The target is an acetyl-CoA acetyltransferase from Actinomycetes, or possibly one domain of it. Its binding site is a mostly helical surface, joined by the loop at the end of the chain. The binder is a 71-residue minibinder.

Target sequence: MPQITFTMATACETVDSVYATLSSGTQTMIAKGVRAEALGETSTVHAVLAKLKPLFLSTGNTFADTASKVSDPDMKAALNKLAEAARKEATFSSFAQFRSLESMTAAPEAVLKQKCSQAGSPLQNIE

Starting binder sequence: SRREELERLIRSVADDLKSLYILTFGTIDEEDVEAMERAVDEFLRRDPDDISDEEIVDALVDIYLRFSRRR

Co-folded model of the target and the binder:
């Protein structure tokens, strides 16, 4: 039997749904966590990160699963890099650690944006 | 000194918020970067004895939340 593969459009819709979930549910938590960290409220920092952790793990799992189902090697590589970044985010104990991921995510996200635009399924929840 | 402590606090919070905004939305508009930098500059000109850490952090966080609401 042939293995299940996603069209580029299906992969892009799956990815865009993940970004929609992350952006829609995290802004107040990010604000609370950065505030708490700046003010030395360490127990609040850890509580907020614990709430964000399942979102990051789910993101990583979805990007890795999608990567396994696409045939385009550049898209596959980009999704696997983003899965790795999301799994690292799930391990953080401070909000300052997120600065280290900016250089890791920019290039693979640019690949996603380009591939999805070219496929007629542009990402709407990340710029 | 108190001024050095404030400068470190202000820049650390602004950098964290910028990075988390970029990680969440992919990019940050140049207009929003400039708005955050203007707020940082304004706080750095204040008398450090007249402003608390909480006031600074709350103001920077409010700017971040305004950016995210526009999305």
């Amino acid at each position: 039997m042939p293995q299940i593969t996603f069209t580029m459009a299906t992969a892009c819709e799956t990815v865009d749904s993940v970004y929609a979930t992350l952006s829609s549910g995290t802004q107040t938590m990010i604000a609370k966590g950065v505030r708490a960290e700046a003010l030395g409220e360490t127990s609040t920092v850890h509580a907020v990160l614990a709430k964000l952790k399942p979102l990051f793990l789910s993101t990583g799992n979805t990007f890795a699963d999608t990567a396994s189902k696409v045939s385009d090697p550049d898209m596959k590589a980009a999704l696997n890099k983003l899965a790795e970044a999301a799994r690292k985010e799930a391990t953080f104990s401070s909000f300052a650690q997120f600065r280290s991921l900016e250089s890791m995510t920019a290039a693979p996200e640019a690949v996603l944006k380009q591939k999805c635009s070219q496929a007629g399924s542009p990402l709407q929840n990340i710029e | 000194s108190r001024r050095e402590e404030l400068e470190r606090l202000i820049r650390s919070v602004a950098d964290d918020l910028k990075s988390l905004y970029i990680l969440t939305f992919g990019t940050i508009d140049e207009e929003d970067v400039e708005a955050m930098e203007r707020a940082v500059d304004e706080f750095l000109r204040r008398d450090p004895d007249d402003i608390s850490d909480e006031e600074i952090v709350d103001a920077l966080v409010d700017i971040y939340l305004r950016f995210s609401r526009r999305r």

The site includes a hydrophobic patch formed by the target's Ile30, Val34, Phe95, Phe98 and Leu101. Polar and charged target residues lie around it, among them Gln27, Arg35, Glu37, Arg99, Glu102 and Glu127. The binder meets this surface mainly with its first and third helices.

All structures and changes in binding described here are computed predictions, with no measurements behind them. Each step makes one mutation in the current lead, the best design so far, beginning with the starting binder.

## Step 1: S19A

The predicted grip of the S19A variant on the target neither tightens nor loosens. Ser19, in the binder's first helix, lies against the target's Arg99 and hydrogen bonds to its Glu102. Alanine keeps the Arg99 contact but has no hydroxyl for the bond.

Elsewhere, the binder's Arg71 gains a salt bridge to the target's Glu127, and its Leu23 loses touch with the target's Thr105. The hydrogen bond seems dispensable, perhaps because water can satisfy Glu102 equally well. The starting binder remains the current lead.

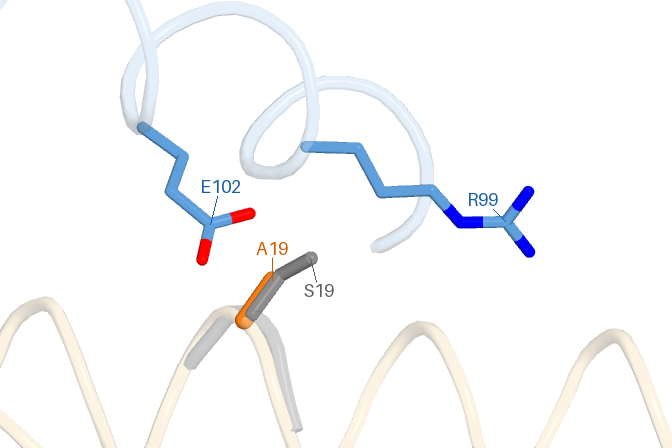
S19A beside the target's Arg99 and Glu102, with the old side chain in gray, the new one in orange and target residues in blue. Dashes in these pictures mark polar contacts in a single prediction; the text counts only contacts that most of the models share.

## Step 2: L23T

With L23T, the binder's modelled hold on the target is far looser. Leu23, in the first helix, nestles against the target's Phe98, Leu101 and Thr105. The threonine variant cannot be placed reliably on the target, so its contacts are unknown.

Threonine is shorter and more polar than leucine, and its branching next to the backbone suits a helix less well. It probably cannot cover this hydrophobic spot. Leu23 stays.

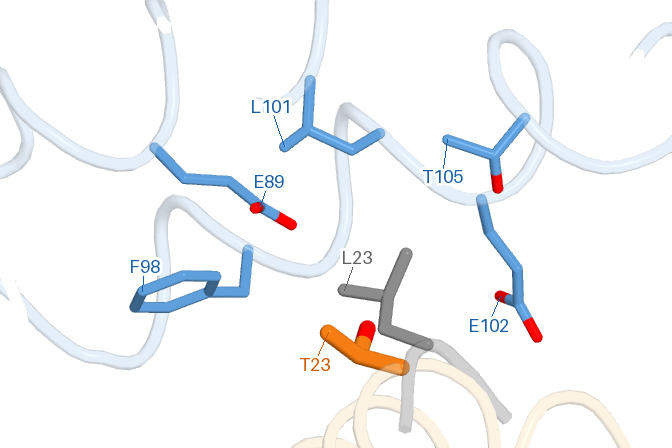
L23T, laid onto the earlier design's pose, with the target's Glu89, Phe98, Leu101, Glu102 and Thr105.

## Step 3: D15E

For predicted binding, D15E is inconsequential. Asp15, in the first helix, only grazes the target's Arg99. The longer glutamate rests against that arginine but forms no salt bridge with it.

Near the target's Glu127, the binder gains a salt bridge from Arg71, while its Asp29 brings a like charge close. These shifts may offset each other or simply matter little. The mutation is not kept.

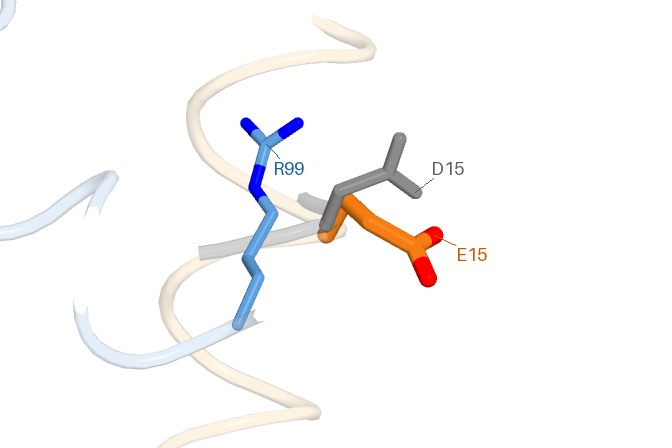
D15E next to the target's Arg99.

## Step 4: L20F

In the model, L20F makes the binder bind the target better. Leu20, in the first helix, contacts the target's Ile30 and Phe98. Phenylalanine keeps both and also reaches Val34 and Phe95. The likely explanation is that its broad ring fills the hydrophobic patch more completely and shields more of it from water.

The surrounding interface adjusts too. The binder's Thr24 now meets the target's Gln27, Ser68 hydrogen bonds to that same glutamine, and Leu23 trades the target's Thr105 for Glu102. The binder's Ser19 loses contact with Arg99, and its Glu54 loses a salt bridge to Arg35. The L20F variant becomes the current lead.

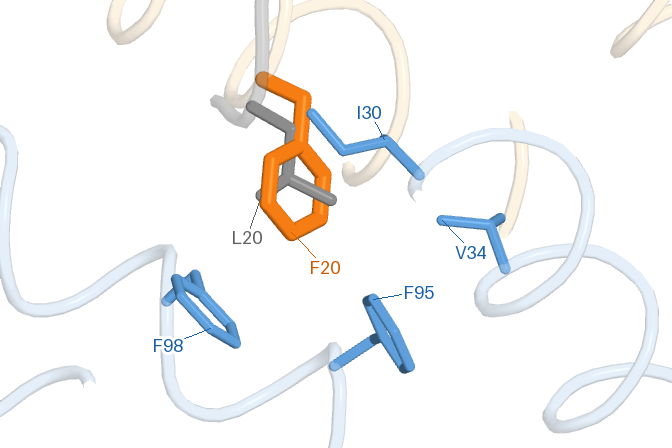
L20F among the target's Ile30, Val34, Phe95 and Phe98.

## Step 5: D50E

D50E is expected to leave affinity for the target intact. Position 50 lies in a binder loop, where neither aspartate nor glutamate makes a lasting contact with the target. Keeping the same charge away from the interface gives little reason for a change. The salt bridge from the binder's Glu54 to the target's Arg35 returns without evident benefit, and the current lead is unchanged.

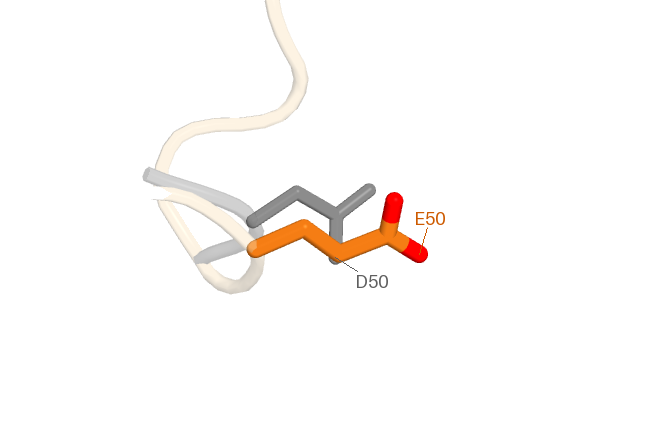
D50E, with no target residue close enough to be drawn.

## Step 6: V57A

For V57A, the computed binding verdict is neutral. Val57, in the third helix, touches the target's Arg35, Ala38 and Leu39, whereas the smaller alanine reaches only Leu39.

Meanwhile, the binder's Val61 picks up Arg35 and its Asp16 settles against the target's Val34. These contacts may compensate, or the packing around position 57 may contribute little in the first place. Val57 is retained.

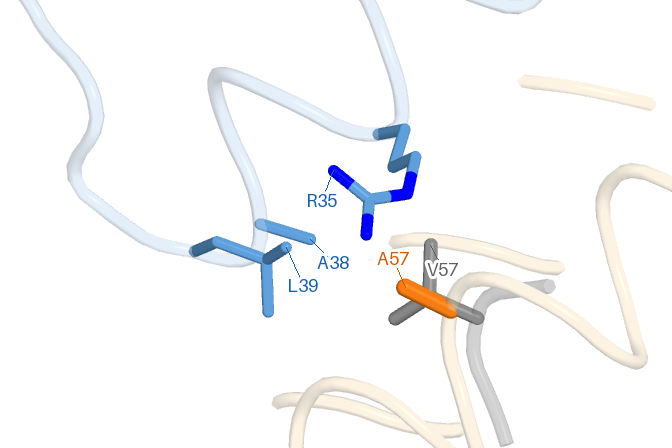
V57A facing the target's Arg35, Ala38 and Leu39.

## Step 7: Y64K

The modelled grip of the Y64K variant loosens sharply. Tyr64, in the third helix, does two jobs: it hydrogen bonds to the target's Gln27 and leans on its Ile30. With lysine here, the prediction settles on no trustworthy arrangement of the complex.

A flexible, charged chain is a poor substitute for a flat ring beside a hydrophobic residue, which plausibly accounts for the loss. This mutation alone cannot tell us whether the ring or the hydroxyl matters more. Tyr64 stays.

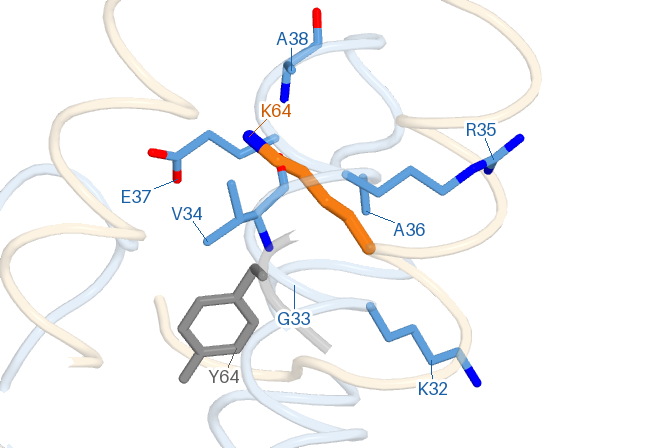
Y64K, laid onto the earlier design's pose, with the target's Lys32 through Ala38.

## Step 8: F25Y

After F25Y, the predicted hold on the target is neither tighter nor looser. Phe25, at the end of the first helix, sits against the target's Ser23 and Gln27 and makes a backbone-to-backbone hydrogen bond with Glu127.

Tyrosine reproduces all of this, as one would expect when the ring is conserved and the bond does not involve the side chain. Its extra hydroxyl finds no partner on the target, and the current lead keeps Phe25.

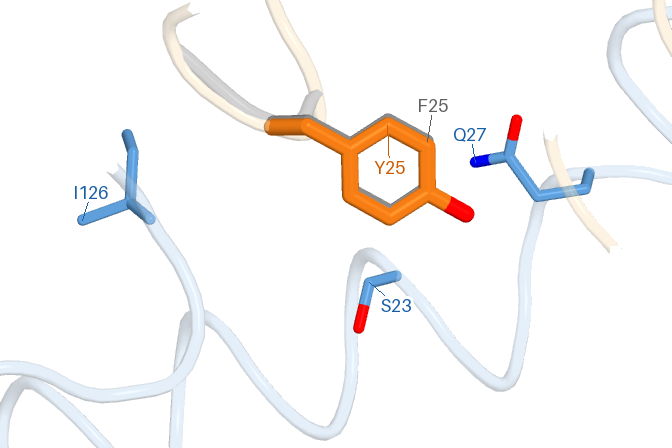
F25Y near the target's Ser23, Gln27 and Ile126.

## Step 9: D58E

D58E makes no appreciable difference to computed binding. Asp58, in the third helix, forms a salt bridge with the target's Arg35. Glutamate preserves the bridge and also lies along the arginine. Both residues are long and mobile enough to adapt, which may be why either acid serves. The mutation is not carried forward.

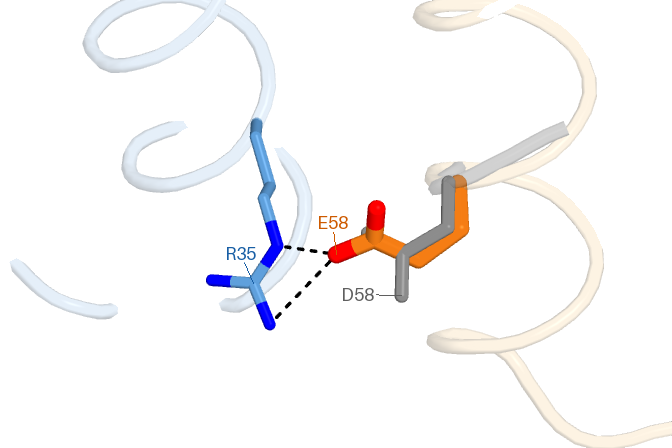
D58E with the target's Arg35.

## Step 10: D15Y

With D15Y, the binder is predicted to bind the target no differently. Tyrosine turns the marginal contact between binder position 15 and the target's Arg99 into a fuller one. The binder's Glu54 regains its bridge to Arg35, but Ser12 loses its backbone hydrogen bond to Arg99, and Leu23 slips off the target's Phe98.

Aspartate, glutamate and tyrosine all fare alike here, suggesting a rim position where extra contact earns little. Asp15 remains.

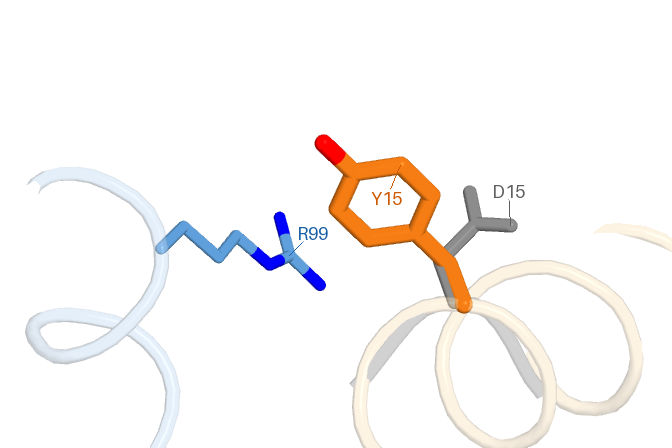
D15Y next to the target's Arg99.

## Step 11: D16W

D16W is expected to lower affinity for the target greatly. Asp16, in the first helix, has mixed surroundings: it forms a salt bridge with the target's Arg99 but sits near the like charge of Glu37. Tryptophan removes both interactions and presses against Val34, Glu37, Ala38 and Arg99. The binder's Ser12 also loses its hydrogen bonds to Arg99, while the bridge from Glu54 to Arg35 reappears.

Touching more of the target evidently does not guarantee a better fit. The large, rigid indole may be too bulky for this space, though the contacts alone do not establish that. The mutation is discarded.

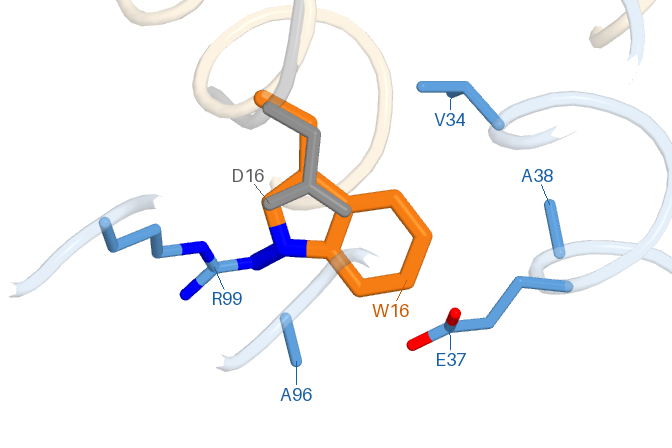
D16W among the target's Val34, Glu37, Ala38, Ala96 and Arg99.

## Step 12: T27Y

The predicted verdict on T27Y is unfavorable. The binder's Thr27, in the loop after the first helix, rests against the target's Glu127. Tyrosine keeps that contact and adds a hydrogen bond to the same residue, so the contacts do not explain the decline.

One possibility is that the loop accommodates a large ring poorly, while a bond to the target's last residue, which is probably mobile, is worth little. Thr27 stays.

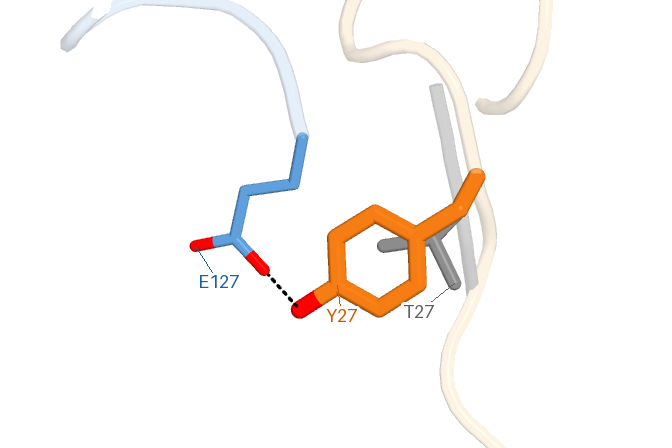
T27Y beside the target's Glu127.

## Step 13: S12R

In the prediction, the grip of the S12R variant is essentially unchanged. Ser12, in the first helix, hydrogen bonds to the target's Arg99, in part through the backbone. Arginine gives up these bonds and only brushes the target's Glu37, Ala38 and Arg99, without pairing with the glutamate.

The bridge from the binder's Glu54 to Arg35 shows up again. It comes and goes with distant mutations, so it is a weak basis for explaining any outcome. The Ser12 bonds appear inessential, but arginine offers no advantage and is not kept.

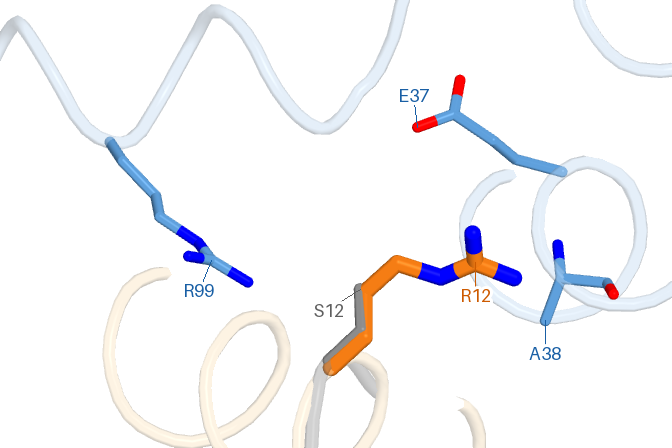
S12R near the target's Glu37, Ala38 and Arg99.

## Step 14: D16L

D16L gives the binder a tighter modelled hold on the target. Leucine sacrifices the salt bridge from Asp16 to the target's Arg99, removes the like charge near Glu37, and fits against Val34, Phe95, Ala96 and Arg99. The binder's Ser12 loses its hydrogen bonds to Arg99. In the third helix, Glu54 and Val61 engage the target's Arg35, and Tyr64 adds packing against Gln27.

The comparison with D16W is instructive. Both mutations remove the charge and cost the Ser12 bonds, so those changes cannot explain their opposite outcomes. Size and shape are the likelier cause: leucine reaches Phe95 and Ala96, extending the hydrophobic contact made by the binder's Phe20, whereas tryptophan lies toward Glu37 and Ala38. The variant carrying both L20F and D16L becomes the current lead.

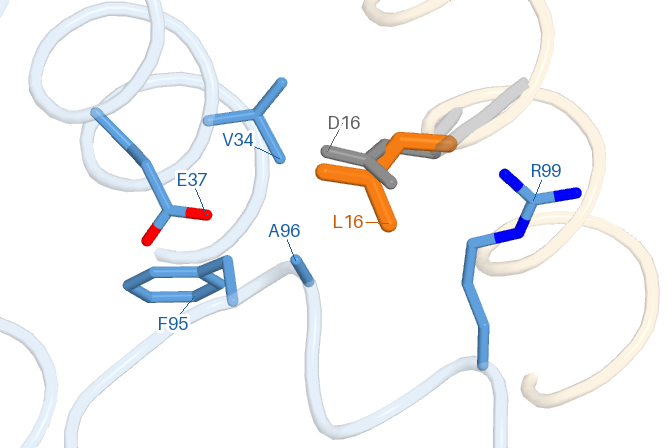
D16L among the target's Val34, Glu37, Phe95, Ala96 and Arg99.

## Step 15: L9M

For predicted binding, L9M is of no consequence. Leu9, early in the first helix, makes only glancing contact with the target's Ala38, and methionine does the same. The binder's Val61 loses its contact with Arg35 at no apparent cost. Swapping similar hydrophobic residues at the fringe probably buries nothing new, and Leu9 is retained.

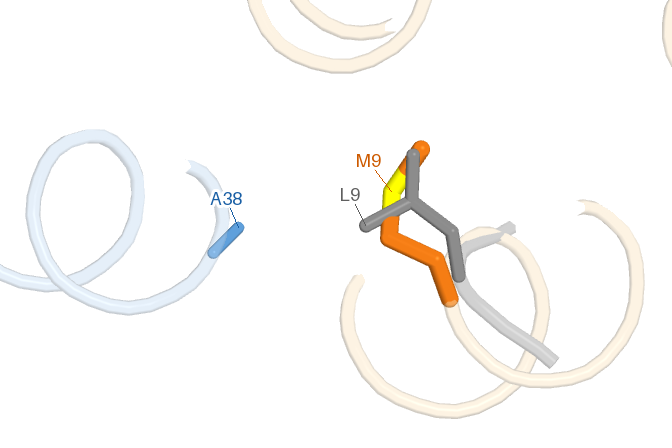
L9M near the target's Ala38.

## Step 16: S19D

According to the model, S19D leaves the binder binding about as well as before. Aspartate exchanges the hydrogen bond from Ser19 to the target's Glu102 for a salt bridge to Arg99, and the binder's Leu23 loses contact with Glu102.

One polar interaction replaces another. Together with S19A, this suggests that position 19 depends on no particular partner. Ser19 stays.

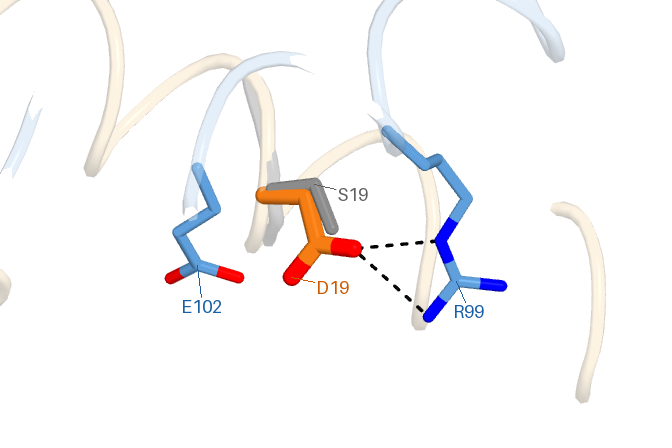
S19D with the target's Arg99 and Glu102.

## What this target wants from a binder

The best design overall carries L20F and D16L. It is predicted to bind far better than the starting binder, and its interface is modelled with confidence.

Final binder sequence: SRREELERLIRSVADLLKSFYILTFGTIDEEDVEAMERAVDEFLRRDPDDISDEEIVDALVDIYLRFSRRR

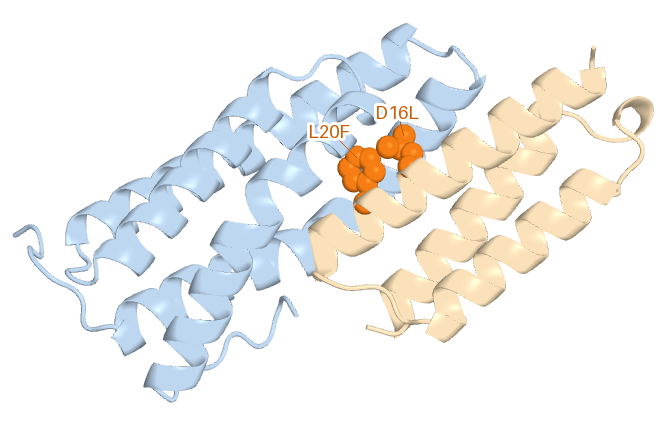
The whole final complex, with the target in pale blue, the binder in pale orange and side chains that differ from the start as orange spheres.

The predictions favor well-fitted hydrophobic side chains along the binder's first helix. Position 20 suits an aromatic ring spanning the target's Ile30, Val34, Phe95 and Phe98. Position 16 suits a medium-sized aliphatic residue against Val34, Phe95 and Ala96, even at the price of a salt bridge. Position 23 favors leucine over Phe98 and Leu101. On the third helix, the predictions favor keeping Tyr64, which covers the target's Ile30 and hydrogen bonds to Gln27.

The periphery is more forgiving. Either acid at binder position 58 pairs with the target's Arg35, and either phenylalanine or tyrosine serves at 25. The mutations tried at 9, 12, 15, 19, 50 and 57 barely move predicted binding.

The predictions argue against a small polar residue at 23, lysine at 64, and bulky rings such as tryptophan at 16 or tyrosine at 27. In these models, an added hydrogen bond or salt bridge at the rim brings no gain on its own, while the improvements come with a closer fit to the hydrophobic patch.